# Minibinder variants against a halobacterial PadR-domain protein

The target is the transcription regulator PadR N-terminal domain-containing protein from Halobacteria.

Target sequence: MAKWLQSGRRRDMCVLLAAAEDGELSGQRLKTRLERRYDTRIEPQSFYGALDALESAGFVVHREDGIADKYSLTEAGEQRLRNQFEWMREALSEES

Starting binder sequence: PSHRERMAAFFAEVREGHEENQRRLAEAERTGLASEEFVAAIKEFLDIVQYFLDAYDEAQREQ

Modelled complex:
Amino acid sequence: MAKWLQSGRRRDMCVLLAAAEDGELSGQRLKTRLERRYDTRIEPQSFYGALDALESAGFVVHREDGIADKYSLTEAGEQRLRNQFEWMREALSEES
Amino acid sequence: PSHRERMAAFFAEVREGHEENQRRLAEAERTGLASEEFVAAIKEFLDIVQYFLDAYDEAQREQ
């Protein structure tokens, strides 16, 4: 099991990006939504450190669009989320 | 298909499978026929899936 998906923060960040209508959120919007989910404040260093980790792993990409920074889930990030669910579904199907 | 369409279809598939797996877990717990390791693994996975579905639903209400 991939450990990054067992971290609630990194997992939730990926889900929020996947759920975004245009597939991207500014760092500030992502942080606000994550803080609302936890009902607590997250220090900027901790938040952006988690984003850097996801970017380094190839699951998130940062794009500058002239007016604001944008973060989106990569194809690898989408596939990782999909693989997690498909793996369990297949395991349950084989357990007869 | 757009990102929104791909993700809506993905989460719909996840939700359908999640509901089926919840039913299978409840049956396994009632019958006691499945190993404790299998039941524990399924519970852990379903907790993760429920968390994903809740986060997706919350995000849709905020958009």

All structures and binding outcomes here are computed predictions, not measurements.

## Side chains along both binder helices

Q: What does mutating binder Asp54 to Glu do to affinity for the target?

A: It leaves predicted affinity about unchanged, so the starting design stays. Asp54, on the binder's second helix, only grazes target Arg37, and the longer Glu finds no lasting partner. Elsewhere, binder Phe11 gains packing on target Ala18 and Ala19, while binder Glu58 loses its salt bridge to target Arg37. Such shifts may cancel out.

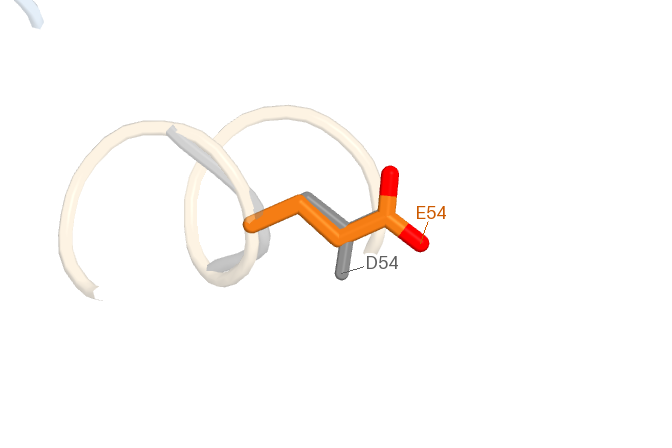
Binder Asp54 to Glu, with the old binder overlaid on the new pose, the old side chain gray and the new orange; target residues, blue in close-ups, are too distant to appear. Throughout, dashed lines are the polar contacts of just the one model drawn; a bond that most other predictions lack is treated as absent in the text.

Q: Could Phe10 to Tyr give the binder a tighter hold on the target?

A: No, the predicted hold is looser, and Phe stays. Phe10, on the first helix, rests against target Leu81, Arg82 and Phe85. The added hydroxyl may suit this largely nonpolar patch poorly, but the variant has no reliable pose to confirm that.

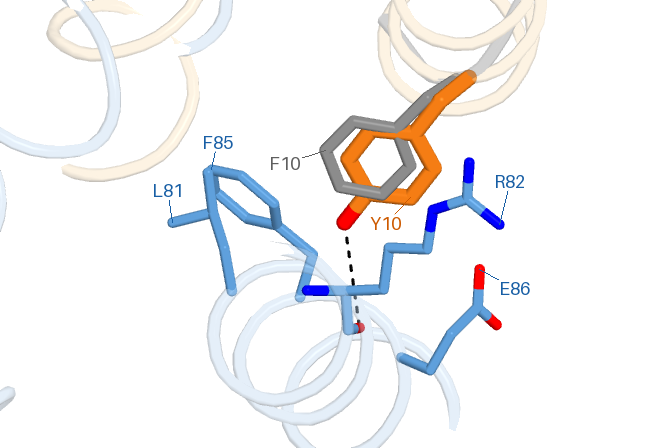
Binder Phe10 to Tyr, with target Leu81, Arg82, Phe85 and Glu86.

Q: Does binder Met7 to Ile improve recognition of the target?

A: No, predicted recognition worsens, so the mutation is dropped. Met7, on the first helix, lies against target Ala18 and Glu78. Ile branches near the backbone and may fit less easily than flexible Met, although the variant's placement is uncertain.

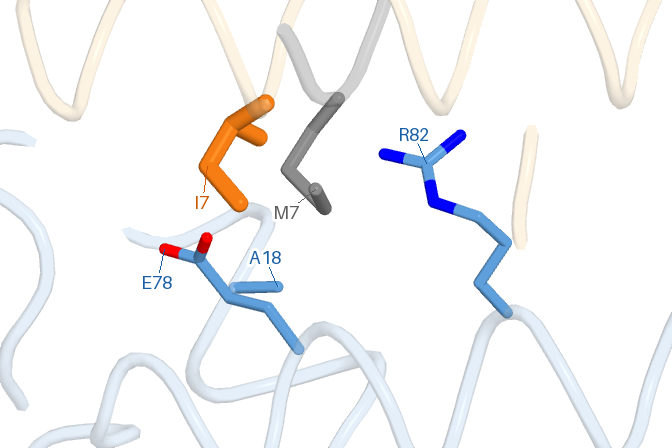
Binder Met7 to Ile, with target Ala18, Glu78 and Arg82.

Q: Binder Phe38 to Arg with Tyr51 to Phe: keep or toss, binding-wise?

A: Keep; predicted binding improves, making this the best design so far. Both positions are on the second helix. Phe38 leans on target Leu92 and Glu95, whereas Arg38 hydrogen-bonds to the Leu92 backbone. Near the acidic end of a target helix, a positive side chain plausibly fits well.

At binder position 51, Phe gives up Tyr's hydrogen bonds to target Asp12 and Arg37 and its contact with Arg11. It still packs against Asp12 and Arg37, and adds the target's nonpolar Val15 and Leu16. This trial cannot divide the credit between the mutations.

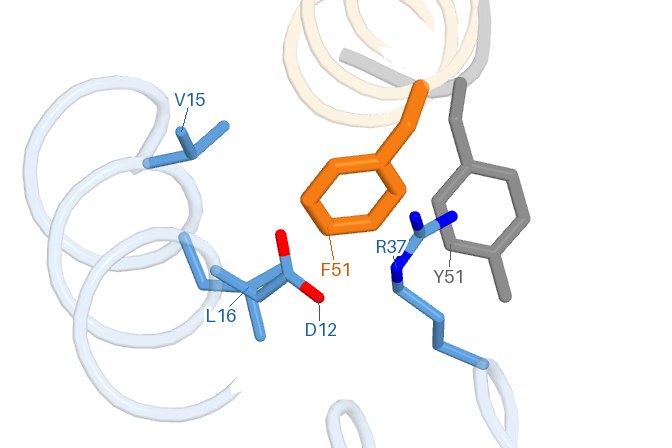
Binder Tyr51 to Phe, the old binder overlaid on the new pose, with target Asp12, Val15, Leu16 and Arg37.

## The first helix near target Glu78

Q: Is the binder with Arg6 to Tyr worse at binding than the best design so far?

A: Yes, it is predicted to be worse, and Arg stays. Arg6 forms a salt bridge with target Glu78. Tyr instead packs against target Arg82 and hydrogen-bonds to it, which apparently does not make up for the lost charge pair.

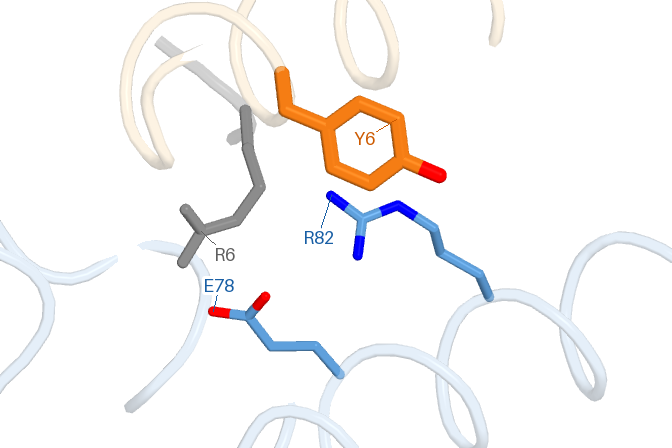
Binder Arg6 to Tyr, with target Glu78 and Arg82.

Q: What does binder Met7 to Ala do to affinity?

A: It raises predicted affinity, and Ala7 is carried forward. Met's packing against target Ala18 and Glu78 shrinks to a light touch on Ala18, while binder Phe52 gains contact with target Phe85. Given the result with Ile, a small, helix-friendly residue here may let neighbouring side chains settle better.

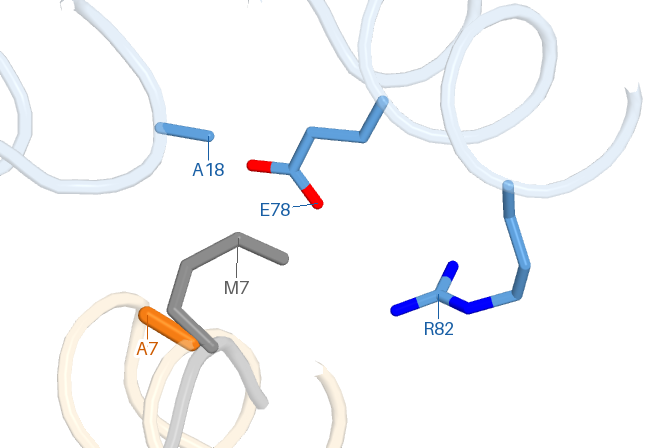
Binder Met7 to Ala, with target Ala18, Glu78 and Arg82.

## The second helix and its tail

Q: Could Arg38 to Phe with Gln60 to Asp give the binder a tighter hold?

A: No, the predicted hold is far looser, and neither is kept. Phe38 recovers its packing on target Leu92 and Glu95 but sacrifices the hydrogen bond to Leu92's backbone. Binder Gln60 brushes target Ala19, whereas Asp60 has no stable contact. Binder Phe11 also loses target Ala18. Removing Arg38 may matter, but Asp60 could share the blame.

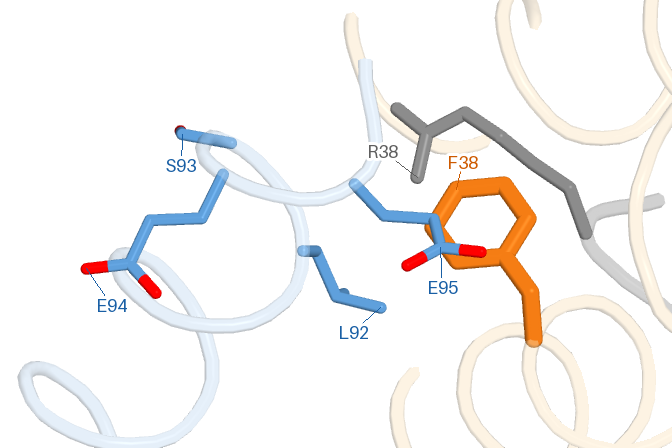
Binder Arg38 to Phe, with target Leu92, Ser93, Glu94 and Glu95.

Q: Does binder Ile48 to Tyr improve recognition of the target?

A: No, modelled recognition worsens sharply, so Ile stays. Ile48 nestles against target Arg11 and Met88. A large ring with a polar tip may overfill that space, though no dependable pose shows what Tyr does.

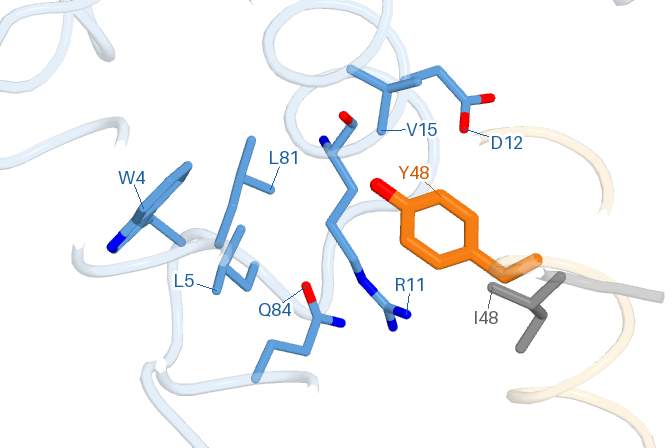
Binder Ile48 to Tyr, with target residues including Trp4, Arg11, Val15 and Leu81.

Q: Binder Ile48 to Val with Glu62 to Asp: keep or toss?

A: Toss; predicted binding worsens. Val48 still touches target Arg11 but no longer reaches Met88. In the binder's tail loop, Glu62 forms salt bridges with target Arg29 and Arg33, which Asp does not maintain. Both side chains become one carbon shorter, and lost reach at either site could explain the result.

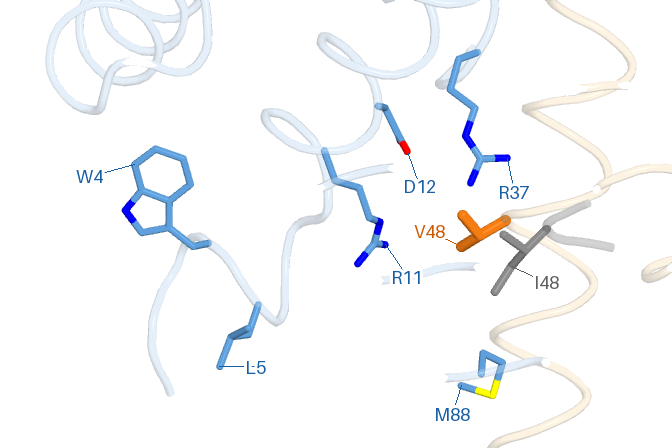
Binder Ile48 to Val, with target residues including Arg11 and Met88.

Q: Is the binder with Arg38 to Asn worse at binding than the best design so far?

A: Yes, it is predicted to be far worse, and Arg stays. Arg38 hydrogen-bonds to the backbone of target Leu92, while the Asn variant cannot be placed with confidence. Asn is polar but short and neutral, which suggests that Arg's length, charge or both matter.

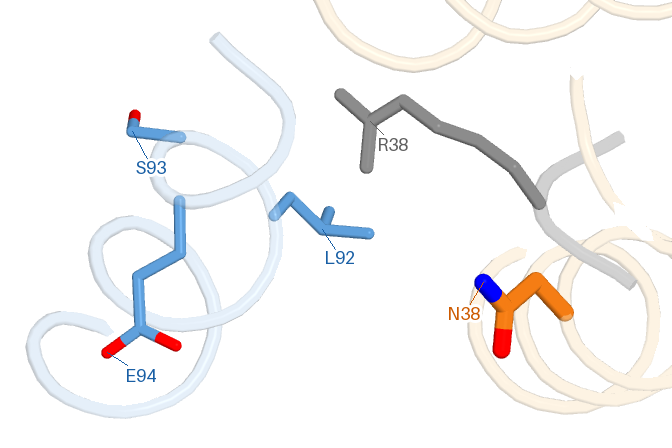
Binder Arg38 to Asn, with target Leu92, Ser93 and Glu94.

Q: What do binder Ile42 to Phe and Phe51 to Tyr together do to affinity?

A: They lower predicted affinity greatly, and both are dropped. Ile42 rests on target Leu92, and binder Phe51 on target Asp12, Val15, Leu16 and Arg37. Extra bulk at 42 or the restored hydroxyl at 51 might be responsible, but the pair yields no trustworthy pose and the effects cannot be separated.

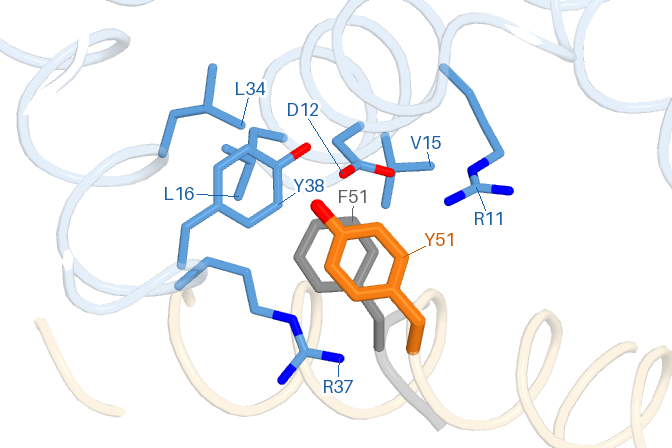
Binder Phe51 to Tyr, with target residues including Asp12, Val15, Leu16 and Arg37.

Q: Could Val49 to Thr give the binder a tighter hold?

A: Yes, the predicted hold is tighter, and Thr49 joins the best design so far. Val only skims target Phe85, whereas the similarly sized Thr packs against it. Binder Phe11 gains target Val15, and binder Glu16 and Glu20 replace Glu13 as salt-bridge partners of target Arg89. Some packing is lost, including binder Phe52 on target Phe85. The benefit may come from a subtle resettling of the interface, since the contacts show no specific role for the hydroxyl.

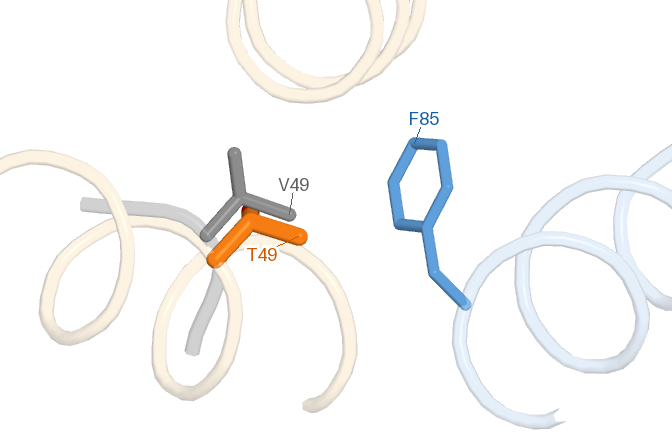
Binder Val49 to Thr, with target Phe85.

## The rim and the aromatic core

Q: Does binder Arg24 to Ile improve recognition of the target?

A: No, predicted recognition is essentially unaffected, and Arg stays. Arg24, on the first helix, hydrogen-bonds to the backbone of target Leu92 and pairs with Glu94; Ile does neither. These rim contacts may be worth little, or a new salt bridge from binder Asp47 to target Arg37 may compensate.

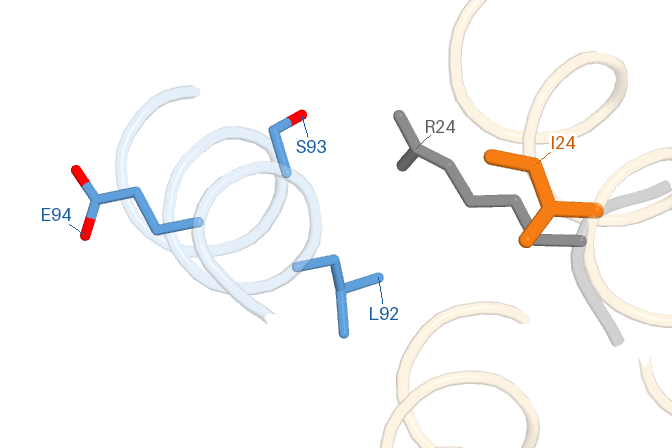
Binder Arg24 to Ile, with target Leu92, Ser93 and Glu94.

Q: Binder Phe52 to Leu with Tyr56 to Ser: keep or toss?

A: Toss; computed binding is much worse. On the second helix, Phe52 spans target Arg11, Val15 and Leu81, but Leu retains only Val15. Binder Tyr56 covers target Ala19, which Ser scarcely reaches. Binder His3 also loses target Ala18, and binder Phe11 loses target Val15. Removing both rings probably leaves this surface underpacked, though neither mutation is tested alone.

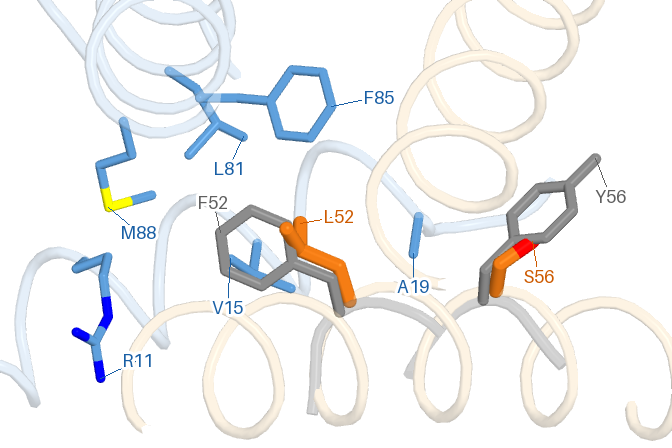
Binder Phe52 to Leu and Tyr56 to Ser, with target residues including Arg11, Val15, Ala19 and Leu81.

Q: Is the binder with Arg6 to Phe and Val14 to Glu worse at binding than the best design so far?

A: Yes, it is predicted to be far worse, and both first-helix mutations are discarded. Phe6 lies against target Glu78 and Arg82 but cannot form Arg's salt bridge. Binder Glu14 touches target Phe85 as Val does, yet puts a charge beside that nonpolar ring. The bridges from binder Glu16 and Glu20 to target Arg89 also disappear. Either mutation could contribute.

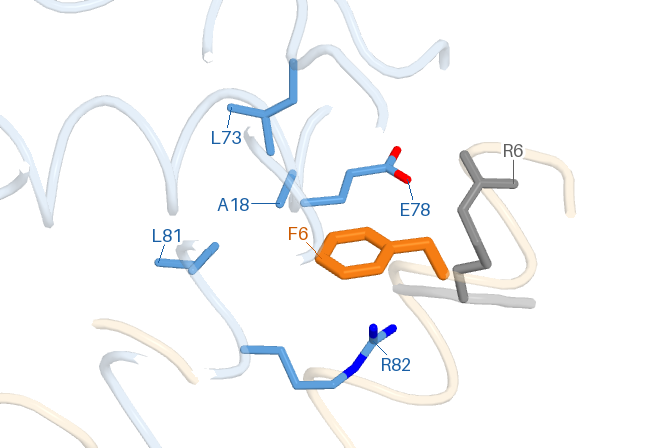
Binder Arg6 to Phe, with target residues including Glu78 and Arg82.

Q: What does binder Phe10 to Asp do to affinity?

A: It lowers predicted affinity, so Phe stays. Asp forms a salt bridge with target Arg82 and still touches Phe85, but loses Leu81. Binder Glu13 meanwhile switches from target Arg82 to Arg89, and binder Phe45 leaves target Phe85 and gains Trp87 and Ala91. Together with the Tyr trial, this suggests that position 10 favors a fully nonpolar side chain, even over a salt bridge.

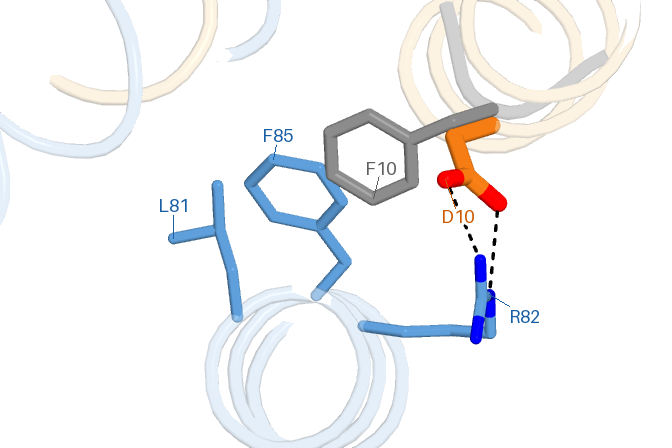
Binder Phe10 to Asp, with target Leu81, Arg82 and Phe85.

Q: Could Glu44 to Ala give the binder a tighter hold?

A: No, the predicted hold stays similar, and Glu is retained. Neither side chain at this second-helix position engages the target consistently, which probably explains the tolerance. Binder Ile48 gains contact with target Trp4 without a clear benefit.

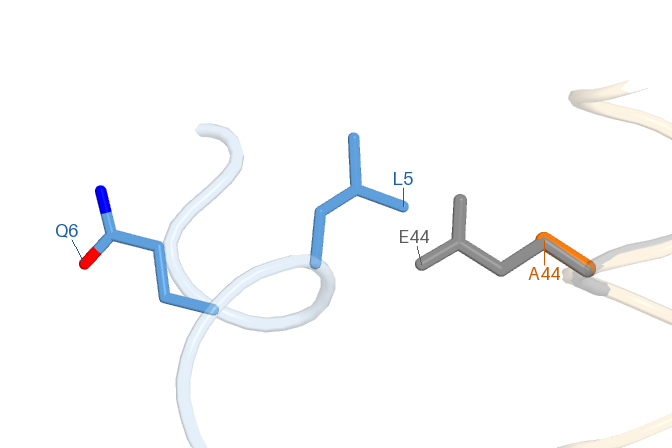
Binder Glu44 to Ala, with target Leu5 and Gln6.

## The whole interface

The best design overall carries Met7 to Ala, Phe38 to Arg, Val49 to Thr and Tyr51 to Phe. It is predicted to bind far better than the start, and its interface is modelled with confidence.

Final binder sequence: PSHRERAAAFFAEVREGHEENQRRLAEAERTGLASEERVAAIKEFLDITQFFLDAYDEAQREQ

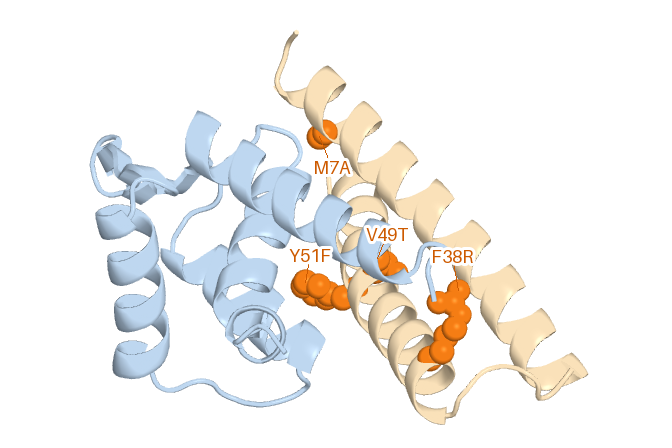
The final complex, with the target pale blue, the binder pale orange and side chains that differ from the start as orange spheres.

The predictions favor a largely nonpolar core built from both binder helices. Binder Phe10, Val14, Phe45 and Thr49 gather around target Phe85, while binder Ile42 and Ile48 meet target Leu92 and Met88, respectively. The binder's aromatic Phe11, Phe51, Phe52 and Tyr56 cover the target helix running from Arg11 to Ala19. Support for Phe11 and Phe45 comes from contacts alone, as it does for binder His3, which hydrogen-bonds to the target backbone.

Around that core, the predictions favor long, positive side chains at binder positions 6 and 38: Arg6 for target Glu78, and Arg38 for the backbone of target Leu92 and, in the final design, Glu94. They also prefer a small Ala at binder position 7 and Thr over Val at 49, while positions 24 and 44 tolerate the replacements tried.

On the binder, the predictions argue against polar groups at 10, Ile at 7, Tyr at 6 or 48, and a short neutral residue at 38. Paired mutations add less certain warnings against charge at 14, extra bulk at 42, and smaller side chains at 48, 52, 56 and 62.